Tuning a nanobody against a bacterial DUF4384 domain-containing protein

The starting design is a 124-residue nanobody (VHH) that the modelling cannot seat reliably on its target, a bacterial DUF4384 domain-containing protein. No experiments stand behind the structures or binding outcomes here; all are computed predictions.

The target, possibly one domain of the full protein: MKTRGVIYHHKQLVFHNGFTGKKYLILLNSPGKNEPYLFVKTTSQKKDKPTTPGCIKNHSLFFIPSGKTFFKLDTWVQLFEIYPILPQDIDANKDITIDGSLNIKMIDDIVNCLFECEEDNISSVFKELLRPPIHDSLLKLKEKFDKSR

The starting nanobody: EVQLVESGGGLVQPGGSLTLSCAASGFTIRYAGMAWYRQAPGKKRELVAGINIDGKTKYMDSVKGRFTISRDNAKNSVYLQMNSLRAEDTAVYYCATSRIYRRARSLFENLNLWGQGTLVTVSS

Numbering runs sequentially along each chain, not by an antibody scheme. Each variant is made from the best nanobody so far, called the parent, and compared with it.

Predicted binding strength for the N110G variant seems about level with the parent. The substitution strips an amide side chain from CDR3, but neither design has a dependable placement from which to read contacts. The parent stays.

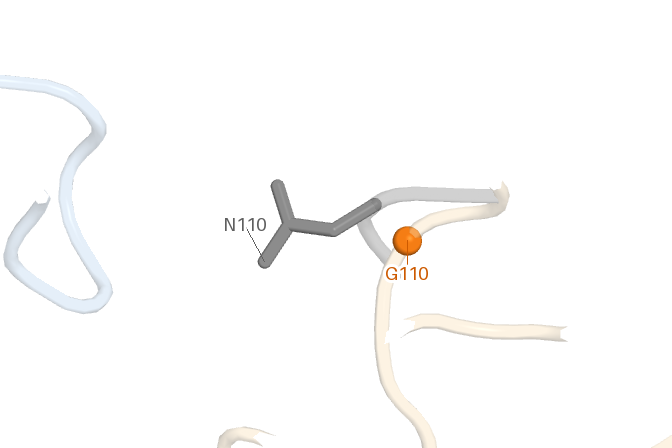
N110G, with the old binder laid onto the new pose and no target residue near enough to draw; close-ups show old side chains in gray, new ones in orange and target residues in blue. Throughout, dashed lines are the polar contacts of just the one model drawn; the description keeps to bonds found in a majority of the models.

Here's the takeaway for I100P/Y101H: predicted binding holds roughly steady. Proline restricts the CDR3 backbone and histidine offers a smaller ring than tyrosine, yet the nanobody's position remains unresolved. Neither is kept.

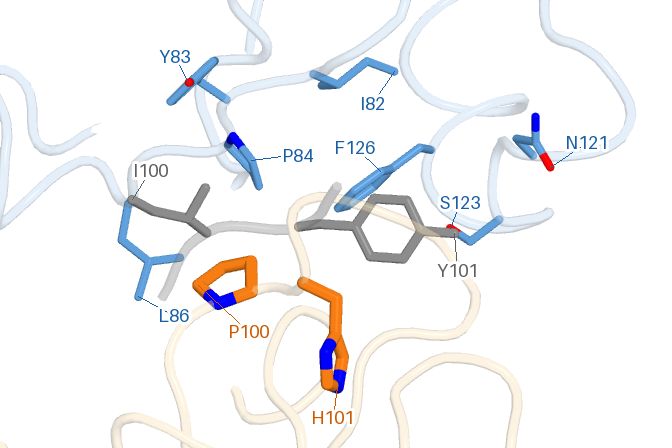
I100P/Y101H, with target residues including Ile82, Tyr83, Pro84 and Phe126.

Introduced into the parent, D54Q produces a loss in predicted binding and is dropped. It replaces a short acidic side chain in CDR2 with a longer, neutral one. Without a trustworthy pose, I can't say whether charge or length matters.

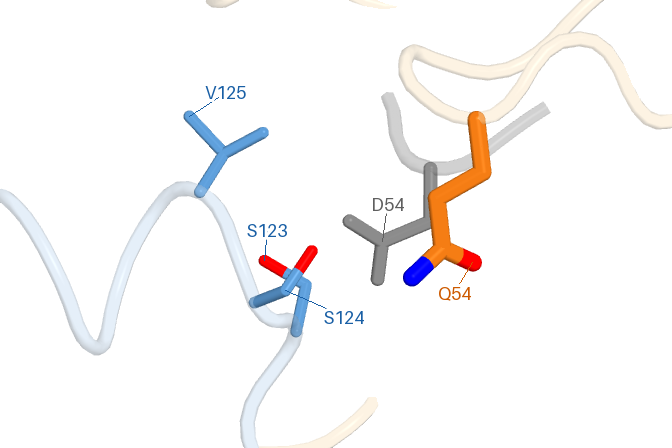
D54Q, with target Ser123, Ser124 and Val125.

Computed binding strength for Y31K/Y101I seems lower than for the parent, so both tyrosines stay. CDR1 and CDR3 each give up an aromatic ring, which may remove useful packing surface, but the placement is uncertain and the two effects can't be separated.

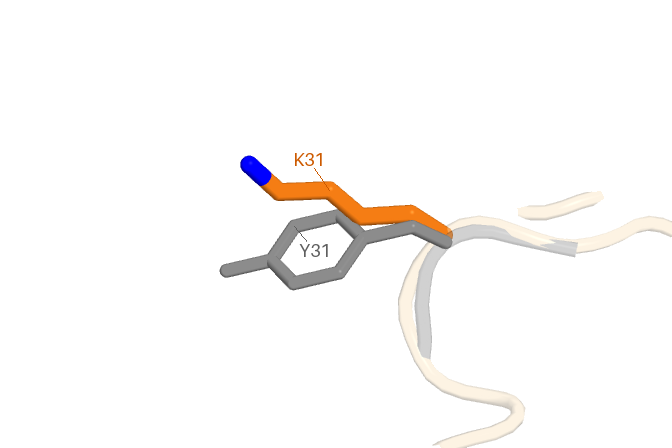
Y31K, with the old binder overlaid on the new pose and no target residue within drawing range.

For I100Q, the takeaway is that modelled binding stays about the same. Making this hydrophobic CDR3 residue polar leaves the nanobody without a clear seat, and Ile100 is retained.

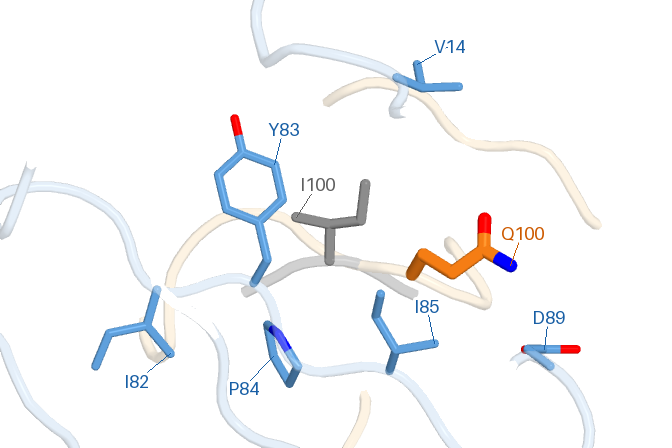
I100Q, with target residues including Val14, Tyr83 and Ile85.

Putting D54H into the parent lowers predicted binding. A mostly neutral ring is evidently no replacement for the CDR2 aspartate either, though there are no reliable contacts to say why. It is discarded.

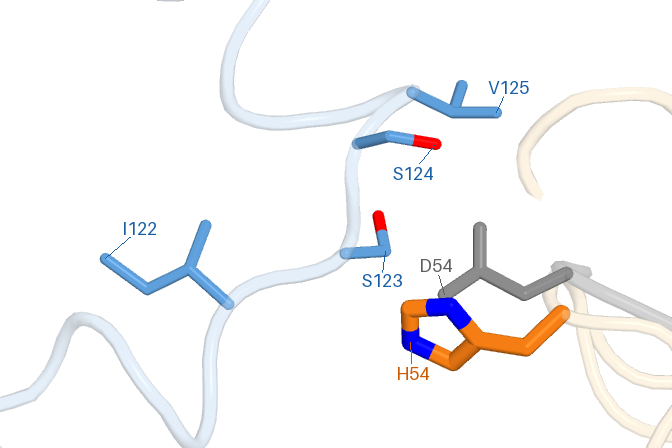
D54H, with target Ile122, Ser123, Ser124 and Val125.

The D54E/R102L variant is predicted to bind more weakly than the parent and is set aside. Glutamate keeps the CDR2 charge on a longer arm, while leucine removes a positive charge from CDR3. With the pose undetermined, either could be responsible.

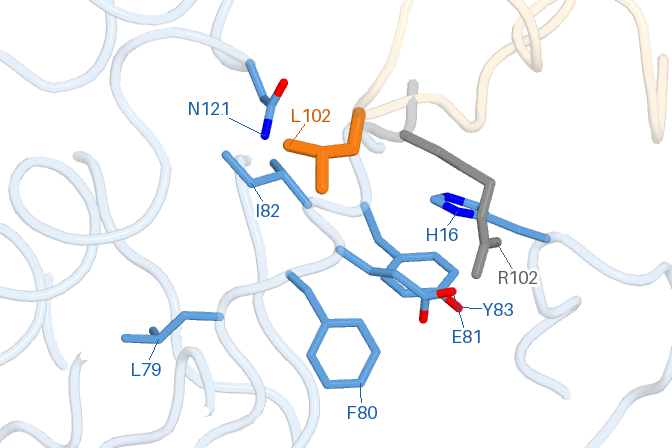
R102L, with target residues including His16, Phe80 and Glu81.

The upshot for I53L/N110L is little change in expected binding. Reshaping a hydrophobic side chain in CDR2 and adding one to CDR3 does not settle the complex, so the parent is unchanged.

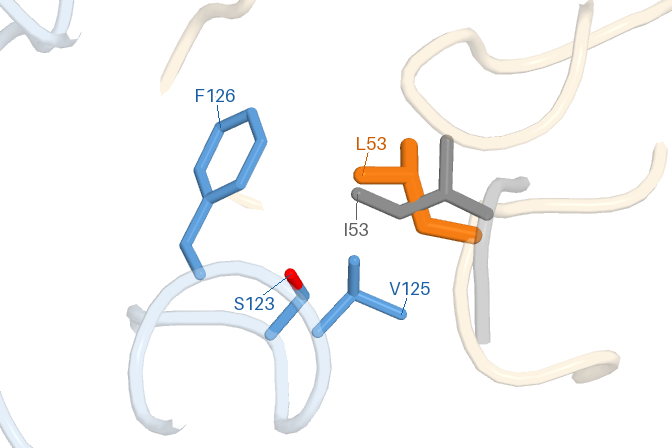
I53L, with target Ser123, Val125 and Phe126.

Added to the parent, D54Y/R103K produces a computed loss in binding and is not kept. CDR2 gains a bulky ring and CDR3 trades one basic residue for another, again with no dependable pose. Every variant replacing binder Asp54 has fared worse, which suggests that the short acid suits this position.

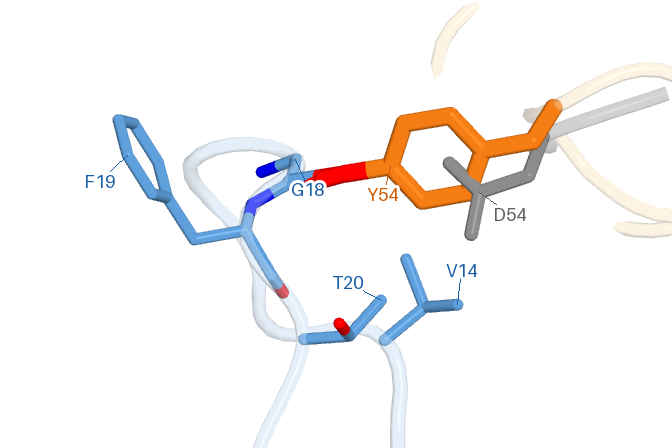
D54Y, with the old binder overlaid on the new pose, beside target Val14, Gly18, Phe19 and Thr20.

Predicted binding strength for Y101W is far higher than for the parent. The nanobody now takes a well-defined position, with Trp101 of CDR3 lying against target Phe80, Glu81, Ile82, Glu118, Asn121, Ile122 and Phe126. Its backbone hydrogen-bonds to that of target Ile82, and it also forms a hydrogen bond to the backbone of target Asn121.

My reading is that the broad indole fills this partly hydrophobic site more fully than tyrosine, histidine or isoleucine can, while its ring NH offers a donor for a backbone carbonyl. As the only substitution, it earns the credit, and this variant becomes the parent.

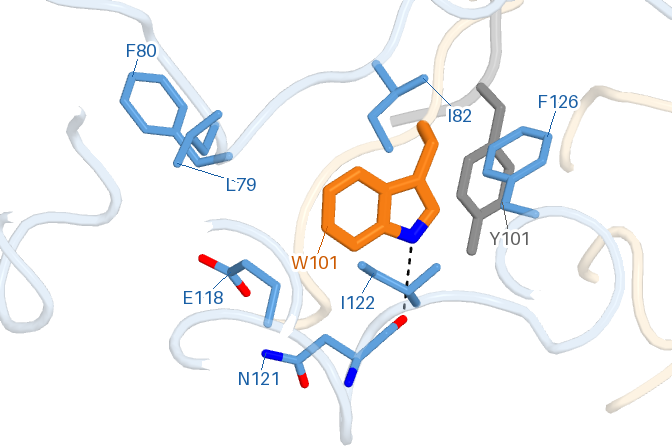
Y101W, with target residues including Phe80, Ile82, Asn121, Ile122 and Phe126.

Here's the takeaway for A32Y/S106L: predicted binding improves, and both are carried forward. In CDR1, Ala32 has no lasting contact, whereas Tyr32 reaches target Pro36, Pro84 and Leu86. In CDR3, Ser106 only grazes target His16, and Leu106 has no steady partner.

The surrounding interface shifts too. Binder Val2, Phe27 and Arg99 pick up target Gln88, Leu86 and Val14 respectively, while binder Thr28 leaves target Leu86 and binder Tyr31 leaves target Pro84 and Phe126. Aromatic rings sit well against prolines, so Tyr32 is the likelier contributor, but no variant isolates it.

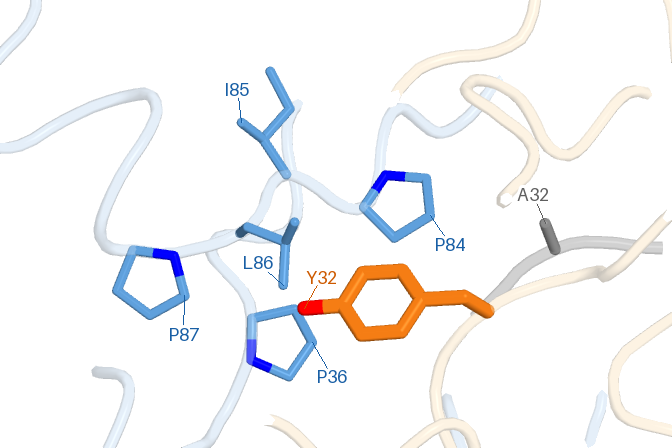
A32Y, with target residues including Pro36, Pro84 and Leu86.

Introduced into the parent, I53F produces a large loss in predicted binding and is rejected. Ile53 in CDR2 rests on target Ser123 and Phe126, while phenylalanine meets Val125 instead. Binder Asp54 loses its hydrogen bond and packing with target Ser123, and binder Arg99 loses target Val14. The ring probably fits poorly in the isoleucine's space and displaces its neighbour.

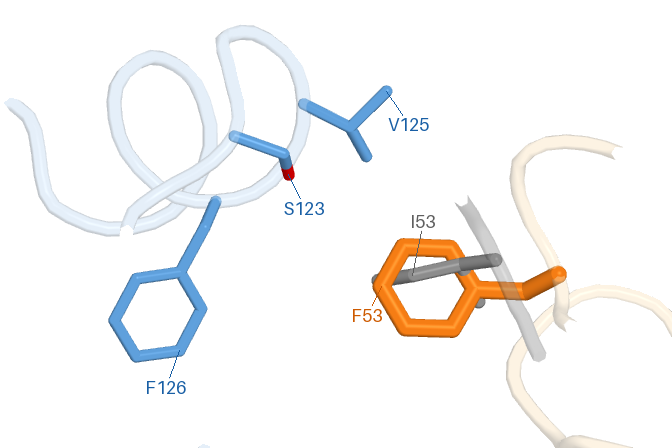
I53F, with target Ser123, Val125 and Phe126.

Modelled binding strength for T28S/N110G seems lower than for the parent, so the pair is dropped. In CDR1, serine gives up threonine's faint touch on target Asn34. In CDR3, Asn110 sits against target Gly18, whereas glycine merely brushes Val14 and Phe15. Binder Trp101 also loses its packing with target Glu81. Glycine may loosen a loop that now has a defined seat, which would fit its neutral result in the unsettled starting design, though this pair alone can't assign blame.

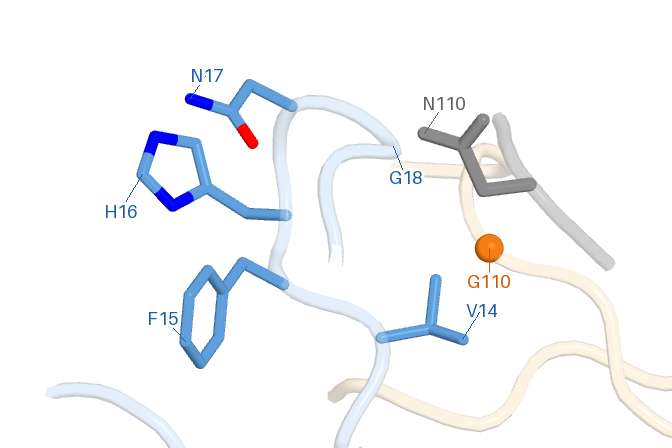
N110G, with the target stretch from Val14 to Gly18.

The verdict on G33P/R99L is that computed binding deteriorates sharply, and the parent stands. Position 33 in CDR1 has no stable contact as either residue. In CDR3, Arg99's packing against target Val14 gives way to a glancing contact between Leu99 and target Pro84.

Binder Tyr32 gains a hydrogen bond to the target Pro84 backbone, and binder Asp54 gains one to target Ser124. However, binder Val2, Phe27 and Tyr32 come away from target Gln88, Leu86 and Pro36. The new bonds apparently don't repay the lost packing, and either substitution could cause the shift.

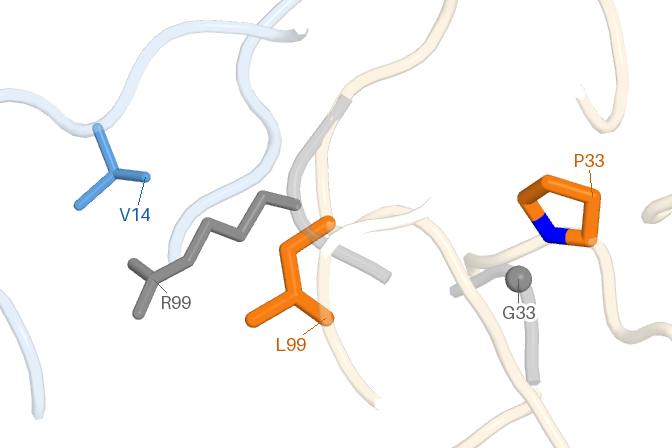
G33P/R99L, with target Val14.

Placed in the parent, L107N causes a steep fall in predicted binding and is discarded. Leu107 in CDR3 only skims target His16, and asparagine holds no contact, which hardly explains so large an effect. Elsewhere, binder Asn110 gains target Asn17, but binder Tyr32 and Arg99 lose target Pro36 and Val14, and the hydrogen bond from binder Asp54 to target Ser123 disappears. Perhaps the leucine supports the loop's shape.

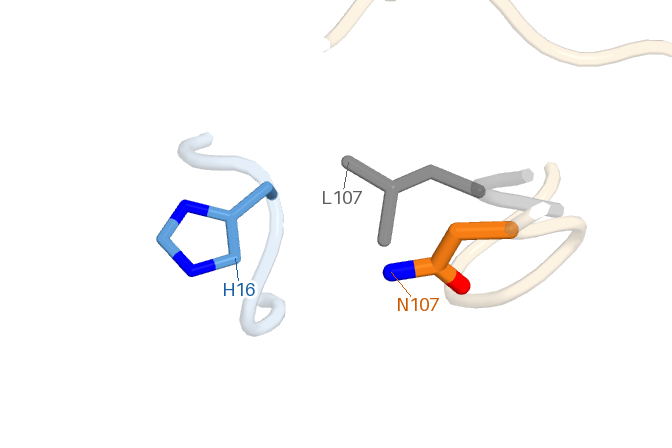
L107N, with target His16.

Expected binding strength for R105N is lower than for the parent, so arginine stays. Neither residue at this CDR3 position steadily touches the target. Even so, binder Val2, Tyr32 and Arg99 lose target Gln88, Pro36 and Val14, while binder Asn110 gains target His16. The effect looks indirect, possibly acting through loop conformation.

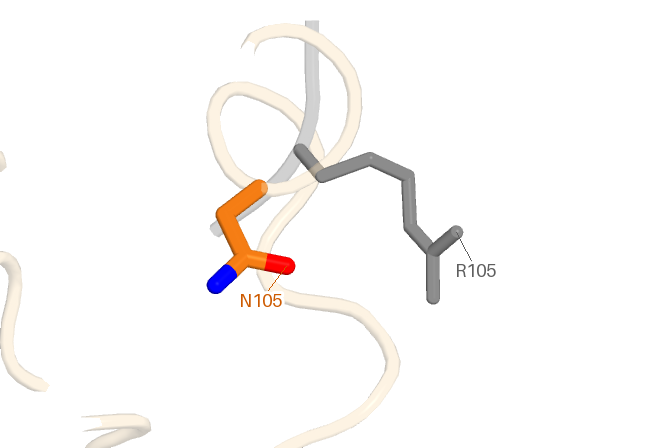
R105N, with no target residue close enough to show.

Here's the takeaway for T28S/A104E: predicted binding improves, and both are kept. Ser28 in CDR1 loses threonine's marginal contact with target Asn34, and position 104 in CDR3 has no steady partner as alanine or glutamate. The contacts don't explain the gain. Since T28S is tolerated here, N110G becomes the stronger suspect in the earlier pair.

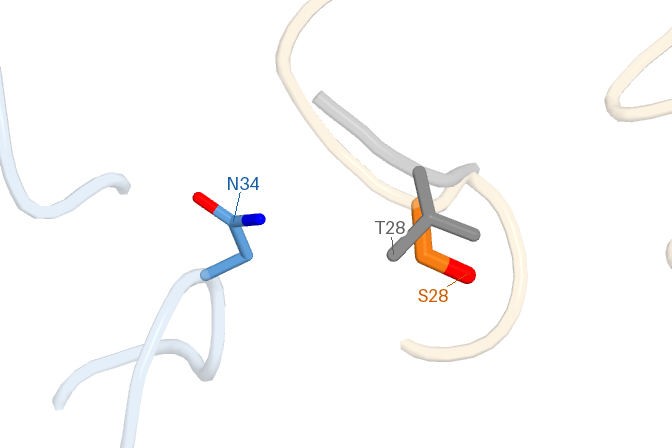
T28S, with target Asn34.

That variant is the best overall, carrying T28S/A32Y/Y101W/A104E/S106L. It has a confidently modelled interface and is predicted to bind far better than the starting design.

Its sequence: EVQLVESGGGLVQPGGSLTLSCAASGFSIRYYGMAWYRQAPGKKRELVAGINIDGKTKYMDSVKGRFTISRDNAKNSVYLQMNSLRAEDTAVYYCATSRIWRRERLLFENLNLWGQGTLVTVSS

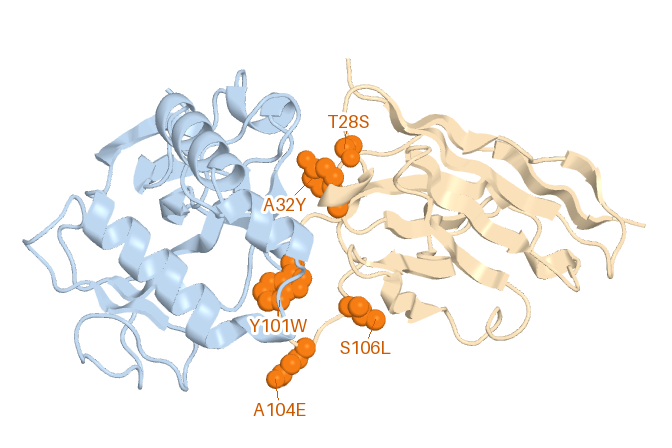
The whole final complex, with the target pale blue, the binder pale orange and the side chains that differ from the start as orange spheres.

So what does this target want? Above all, the predictions favor tryptophan at binder position 101, set against target Ile82, Ile122 and Phe126. The backbones of binder Trp101 and Arg103 hydrogen-bond to those of target Ile82 and Phe80. Alongside, hydrophobic binder Ile100 meets target Phe15 and Tyr83, and the positive charges of binder Arg102 and Arg103 form salt bridges with target Glu81 and Glu118.

Around that core, the models favor aromatic CDR1 residues: Phe27 on target Leu86, Tyr31 on target Val125 and Leu129, and Tyr32 on target Pro36 and Pro84. In CDR2 they prefer an aliphatic residue at 53 and a short acid at 54 that hydrogen-bonds to target Ser123. They argue against a ring at binder position 53, replacing Asp54, and the pairs G33P/R99L and T28S/N110G. They also favor keeping binder Arg105 and Leu107, where asparagine costs predicted binding even though neither residue does much directly at the interface.